User: Which surface of the target does this nanobody cover? The target is a surface-adhesin E family protein from Caulobacteraceae.

Target sequence: MVRLKARAWGSVGLIGGVLLAGSAAAENYRLVSGSSSALMITDVDGIRRTGDIAGFNTVMFSRRIEHFNGRASWATRTANEINCRTNQRREVRSSYLSEGGGVISSDAGSGAWQTISQGSTGWAIRDLACDRTLTPNNIEFGSSFNQAEQMARRVLGH

Starting nanobody: QVKLEESGGGLVQAGGSLRLSCAASGSVSDILVIGWFRQAPGKEREFVADINWKSGSTYYADSVKGRFTIYRDNYKNTVYLQMNSLKPEDTAVYYCNAILRSTLRQYWGQGTQVTVSS

Predicted complex (target, then binder):
Amino acid sequence: MVRLKARAWGSVGLIGGVLLAGSAAAENYRLVSGSSSALMITDVDGIRRTGDIAGFNTVMFSRRIEHFNGRASWATRTANEINCRTNQRREVRSSYLSEGGGVISSDAGSGAWQTISQGSTGWAIRDLACDRTLTPNNIEFGSSFNQAEQMARRVLGH
Amino acid sequence: QVKLEESGGGLVQAGGSLRLSCAASGSVSDILVIGWFRQAPGKEREFVADINWKSGSTYYADSVKGRFTIYRDNYKNTVYLQMNSLKPEDTAVYYCNAILRSTLRQYWGQGTQVTVSS
């Protein structure tokens, strides 16, 4: 009997499986939100919906550089879920990234669902993930992590 | 909105030099950063160099450091890429690109061909 062990990858890893698939397929990064100190992007072609749940990764680039185990990091990747029926979001996992996108360390997210307020940046993310609706504010950020990282460097001034 | 117009491309022998120009017009006071990308046949477009519009800070891809210099004319809305010690692998279409501060939108020129022959 095999519960498909999808639970190692599939059940939790509908998003985790995306991590493996994402390394092989062309990506479509778009801006979700930005400021003078940080940018958040998502690969809109990597958004997956199962029932009411949309799973997707965000990457946040920060002007501030942090160090973990002696390695510099200016980006984090977060695995997110949005319940599109209830309009709640949770973080499933966060990873600190080195230049080039290698994972330095990962932490489990709180897993706690938080209500998304209408009119917030989080609502714009909800529209993108749940309705797959791009707006002019979802500026193109490249077709690969390297291209997106270069754009972030140019904007944030690294 | 900005409009970007490149010039200065051409054919040159390895070891030679070229200077590319990019004239910007339109909302030029809103430019955050302006610079150059290039695309060789069969390859992805890649970053070459840029210059921050207000501060003048420059950044270069590793493959061109020490050979290419980007600079801005202080009284013109024109950015130059001085390319020295050219190699056949520098052969590409070179595109001017700017990001506007207020919108973070990118604007591209039409491109200018640079061909470096052995």

Expert: It covers a helix near the target's C-terminus, including Gln147, Gln150, Met151, Arg153, Arg154 and Val155, plus loop residues Pro136 and Ile139. Numbering runs sequentially along each chain, without an antibody scheme. Every structure and binding outcome here is computed, not measured.

User: The first candidate is N97T. What does it do?

Expert: The binder's Asn97, in CDR3, hydrogen-bonds to the target's Arg154. Threonine is expected to reduce affinity sharply. No reliable pose emerges, perhaps because the shorter, branched side chain cannot reach the arginine. The starting design remains the incumbent, the best so far.

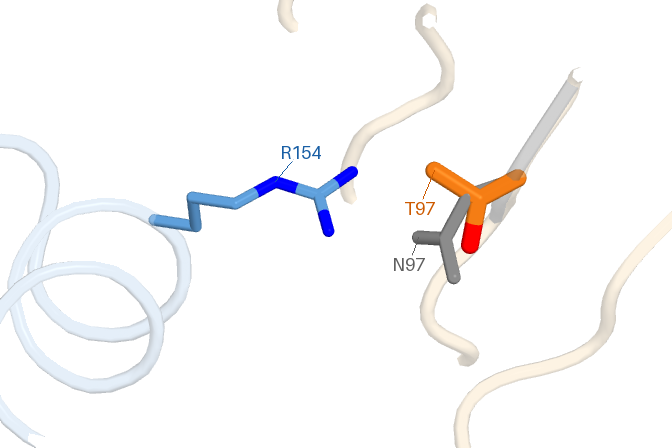
N97T overlaid on the incumbent's pose beside Arg154, with the old side chain gray, the new one orange and target residues blue. These views use one predicted model apiece and draw its polar contacts as dashes; some don't hold up in repeat predictions, and the text doesn't count them.

User: What about Y59F in CDR2?

Expert: The binder's Tyr59 rests against the target's Arg153. The mutation is predicted to be harmless, though without benefit, so it is not kept. Phenylalanine makes the same contact, suggesting that the ring matters more than the hydroxyl.

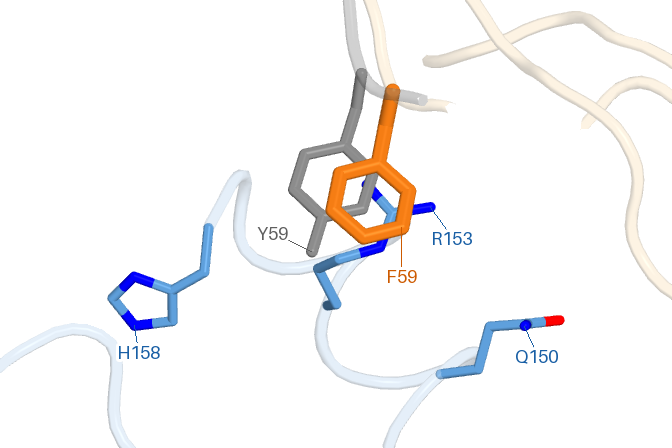
Y59F with the target's Gln150, Arg153 and His158.

User: And T103Y?

Expert: Thr103, in the binder's CDR3, only grazes the target's Ile139. This candidate comes out far behind in the prediction. Its placement is uncertain, and so faint a contact does not explain the loss. A bulky ring might disturb the loop's shape.

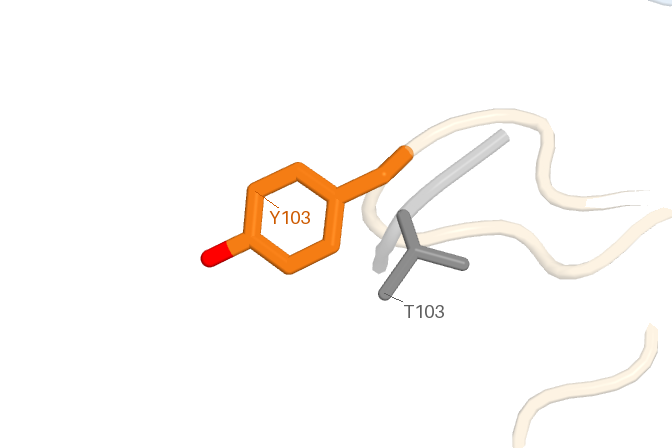
T103Y overlaid on the incumbent's pose, with no target residue close enough to draw.

User: What if N97G and Q106W come together?

Expert: In CDR3, Asn97 hydrogen-bonds to the target's Arg154, and Gln106 leans on its Met151. The pair is predicted to be very harmful, leaving no dependable pose. Glycine cannot make the side-chain bond and tryptophan may crowd Met151, but the effects cannot be separated.

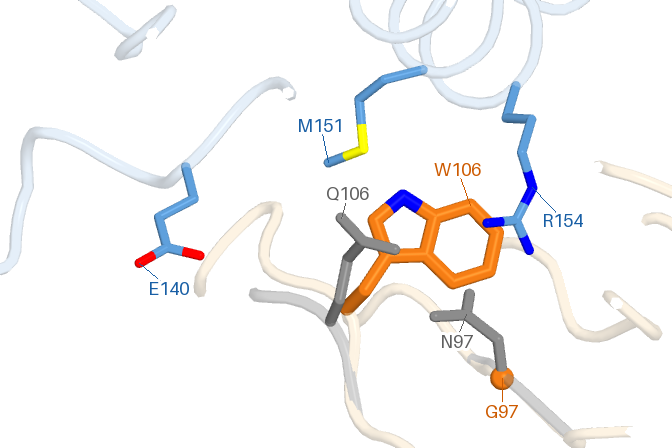
N97G and Q106W overlaid on the incumbent's pose near the target's Glu140, Met151 and Arg154.

User: How does D50G with N97D fare?

Expert: The binder's Asp50, in CDR2, forms salt bridges with the target's Arg153 and Arg154, the latter also held by Asn97. A large reduction in affinity is expected, and the model cannot settle on a complex. The pair effectively relocates a negative charge, so the acid's exact position may matter, although either mutation could be responsible.

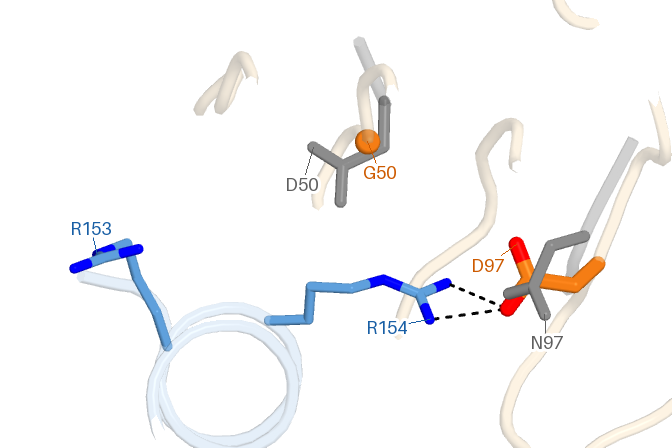
D50G and N97D with the target's Arg153 and Arg154.

User: What happens with S57R and L104G?

Expert: Ser57 in CDR2 has no stable contact, while Leu104 in CDR3 sits against the target's Val155. The prediction puts this candidate far behind, with no trustworthy pose. Glycine removes a hydrophobic contact, and arginine adds positive charge toward an already basic helix. Either could contribute.

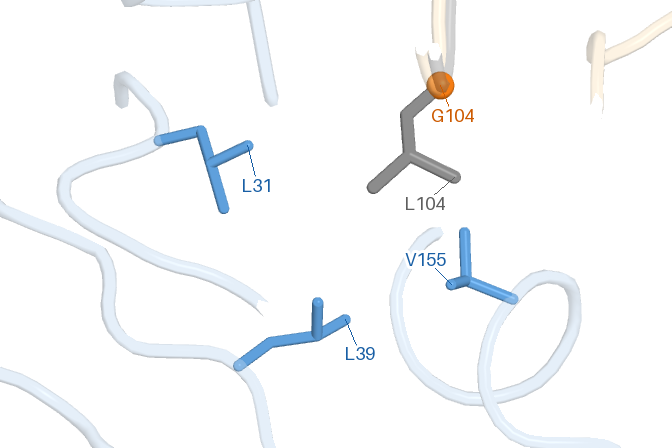
L104G overlaid on the incumbent's pose near the target's Leu31, Leu39 and Val155.

User: And G35D in CDR1?

Expert: The binder's Gly35 just brushes the target's Arg154. Aspartate is predicted to be strongly harmful, and the docking becomes uncertain. An acid beside an arginine looks attractive, but there may be no room for a side chain here.

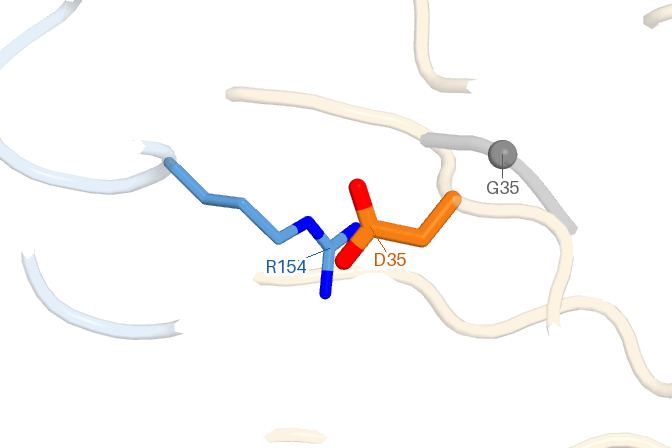
G35D overlaid on the incumbent's pose beside the target's Arg154.

User: What does L104M do alone?

Expert: It replaces the binder leucine that meets the target's Val155. Affinity is expected to fall steeply, and no convincing pose remains. Methionine is also hydrophobic, so leucine's branched, less flexible shape is probably what suits this spot.

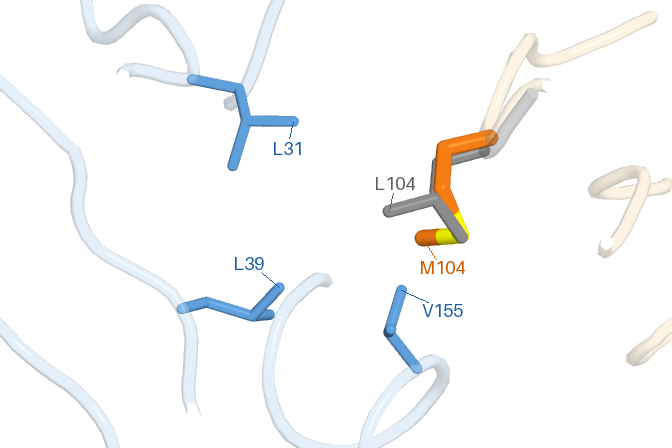
L104M overlaid on the incumbent's pose near the target's Leu31, Leu39 and Val155.

User: How about D50W with N97K?

Expert: Asp50 pairs with the target's Arg153 and Arg154, and Asn97 bonds to Arg154. This candidate comes out well behind in the prediction, without a credible complex. Tryptophan removes the acid and lysine brings a like charge toward Arg154, both plausible causes.

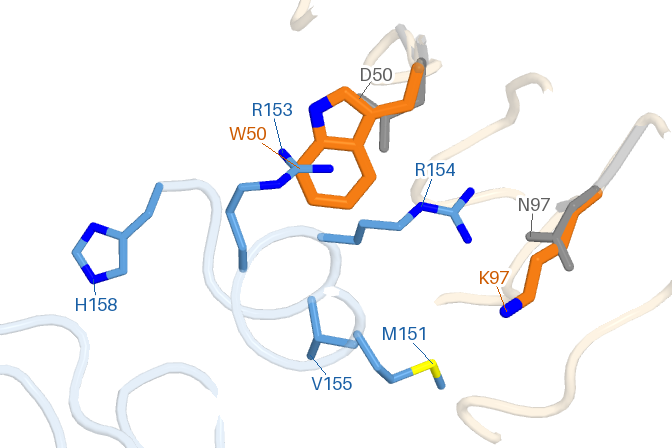
D50W and N97K overlaid on the incumbent's pose near the target's Met151, Arg153, Arg154, Val155 and His158.

User: And L32F with D50S?

Expert: Leu32 in CDR1 touches the target's Val155, while Asp50 supplies the salt bridges. Together the mutations are expected to reduce affinity greatly, and the pose is unresolved. Serine lacks the charge and phenylalanine may be too large, but neither is isolated.

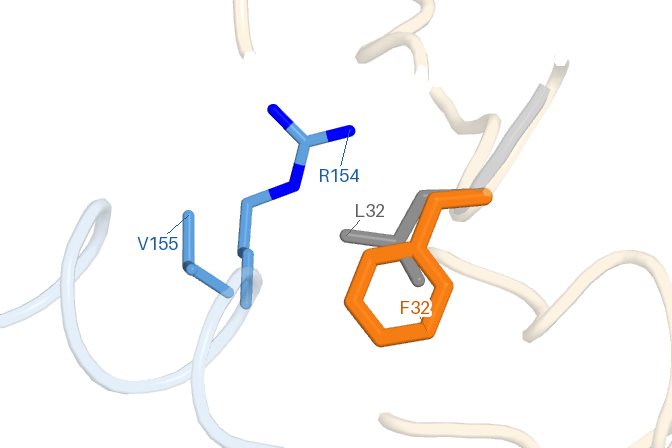
L32F overlaid on the incumbent's pose near the target's Arg154 and Val155.

User: What about R101E?

Expert: Arg101, in the binder's CDR3, makes no lasting contact with the target. The mutation is expected to enhance affinity, and this candidate becomes the incumbent. Glu101 makes no lasting contact either, so contacts do not explain the gain. The charge reversal may ease long-range repulsion from the target's arginines.

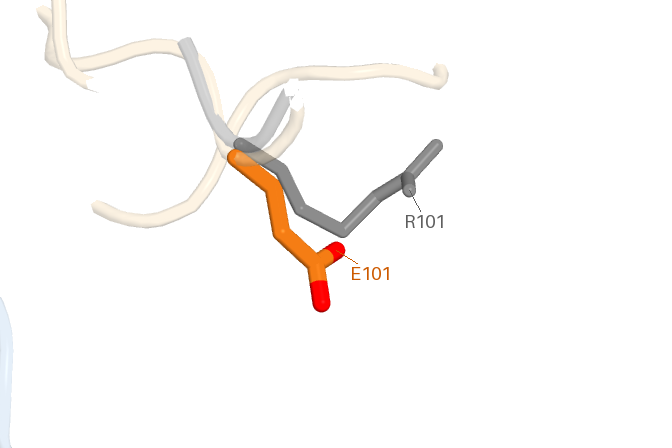
R101E, with no target residue close enough to draw.

User: With Glu101 carried forward, what does L104N do?

Expert: Leu104 still lies against the target's Val155. Asparagine is predicted to be very harmful, and no reliable pose is found. It is near leucine in size but polar. Taken with the methionine result, this suggests that both shape and hydrophobicity count.

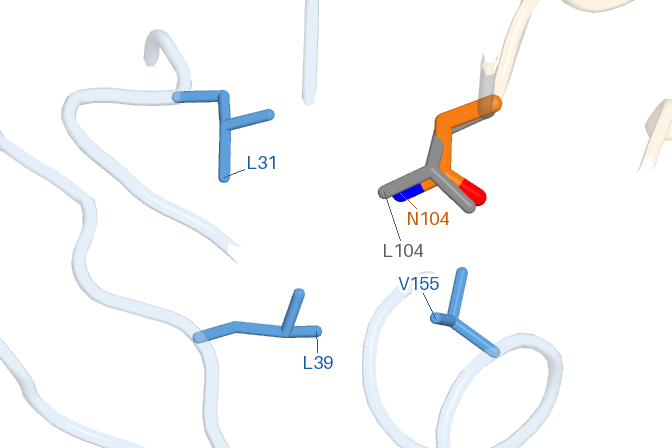
L104N overlaid on the incumbent's pose near the target's Leu31, Leu39 and Val155.

User: How do D50R and I99L fare together?

Expert: Asp50 engages the target's Arg153 and Arg154, while Ile99 in CDR3 nestles against Met151, Arg154 and Val155. The pair falls far behind in the prediction and cannot be placed with confidence. Arginine facing arginines probably repels, though leucine's different branching could also spoil the fit.

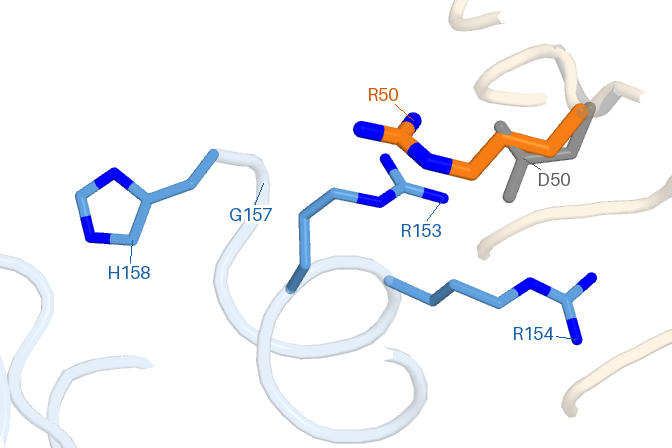
D50R overlaid on the incumbent's pose near the target's Arg153, Arg154, Gly157 and His158.

User: And K54S in CDR2?

Expert: The binder's Lys54 has no persistent partner on the target. The mutation is predicted to be neutral and is not kept. Serine finds no partner either. Elsewhere, framework Glu44 loses its hydrogen bond to the target's Gln147, apparently at little cost. Removing a positive charge does not seem to help everywhere.

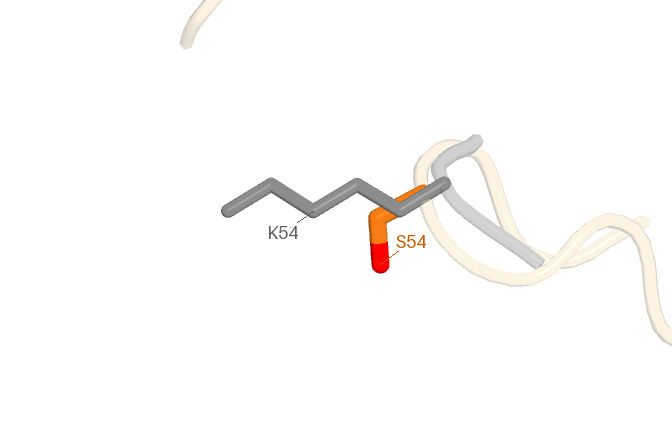
K54S, with no target residue close enough to draw.

User: What about N52R with S55N?

Expert: Neither Asn52 nor Ser55, both in CDR2, touches the target consistently. This candidate comes out ahead in the prediction and becomes the incumbent, carrying both mutations. Arg52 hydrogen-bonds to the backbone of the target's Arg154 and Val155 and rests on Gly157, while Asn55 makes no regular contact. Backbone carbonyls at a helix's C-terminal end often lack partners, so arginine may cap them. That is a likely explanation, though the pair does not isolate it.

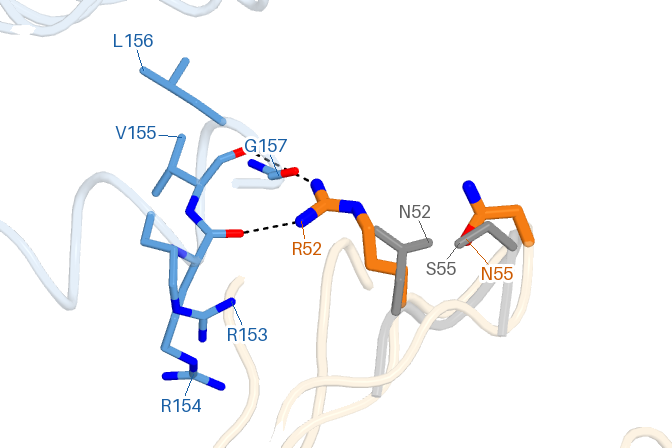
N52R and S55N with the target's Arg153, Arg154, Val155, Leu156 and Gly157.

User: What does G35R do on that incumbent?

Expert: The binder's Gly35 lies at the edge of contact with the target's Arg154. Arginine is expected to reduce affinity severely, leaving the pose in doubt. Since both charges fare badly here, lack of space is the simpler inference.

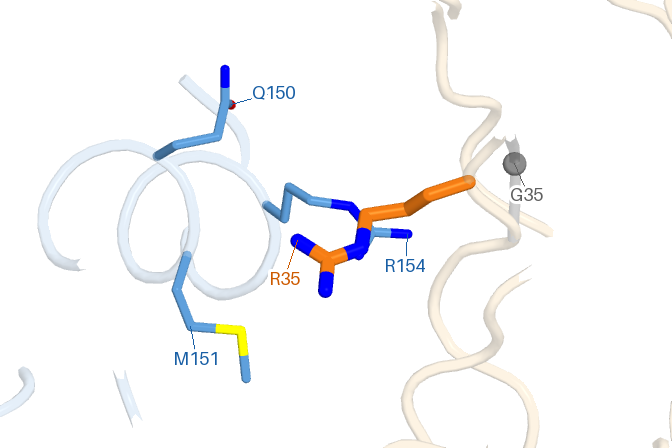
G35R overlaid on the incumbent's pose near the target's Gln150, Met151 and Arg154.

User: And R52M?

Expert: The binder's Arg52 bonds to the target backbone at Arg154 and Val155 and touches Gly157. Methionine is predicted to be markedly harmful, so the incumbent stays. Met52 keeps the Gly157 contact but loses the hydrogen bonds. With Asn55 unchanged, this points to arginine's hydrogen-bond donors as the useful feature, beyond its length.

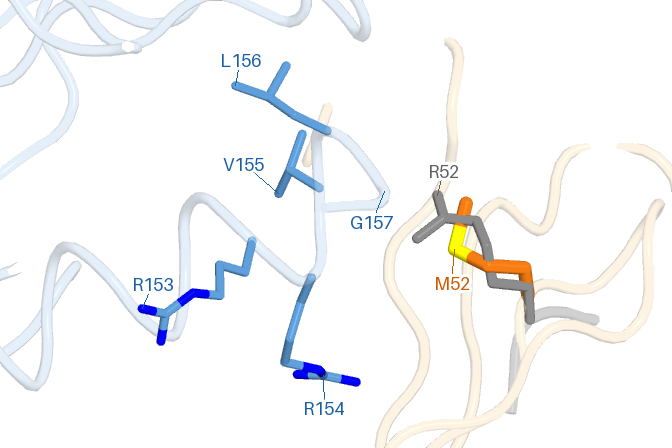
R52M with the target's Arg153, Arg154, Val155, Leu156 and Gly157.

User: Which design is best overall?

Expert: The one carrying N52R, S55N and R101E. It comes out far ahead of the start in the prediction, though its modelled interface is only moderately confident. It retains the starting contacts except the bond between the binder's Glu44 and the target's Gln147.

Final nanobody: QVKLEESGGGLVQAGGSLRLSCAASGSVSDILVIGWFRQAPGKEREFVADIRWKNGSTYYADSVKGRFTIYRDNYKNTVYLQMNSLKPEDTAVYYCNAILESTLRQYWGQGTQVTVSS

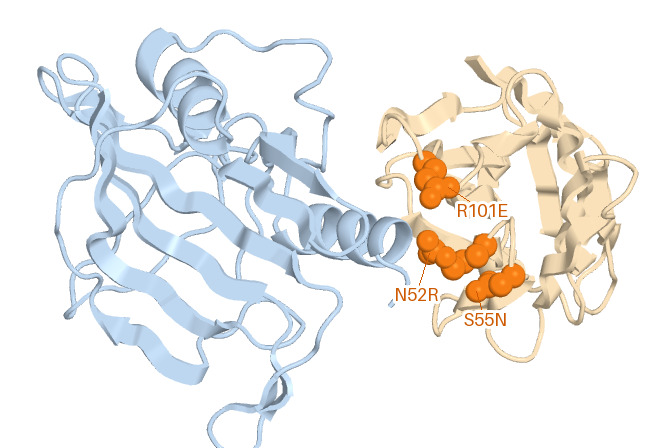
The whole final complex, with the target pale blue, the binder pale orange and side chains that differ from the start as orange spheres.

User: What does this target want from a binder?

Expert: The predictions favor a close fit around the target's Arg154. On the binder, that means Asn97 as a hydrogen-bond partner, glycine at 35, and Val33, Phe37, Phe47 and Ile99 as nonpolar neighbours. They also favor an acid at 50 for Arg153 and Arg154, although Asp50 is only ever changed alongside another residue.

The target's Val155 is best served by the binder's Leu104, with Leu32 and Ile99 alongside, and the helix end by Arg52. Either tyrosine or phenylalanine suits position 59, and glutamate is preferred to arginine at 101. The binder's Arg105 and Gln106 complete the modelled interface, meeting the target's loop and Met151 respectively.

The predictions argue against charged side chains at 35, tyrosine at 103, methionine at 52 and giving up the Asp50 salt bridges. Even conservative mutations at 97 and 104 look best avoided.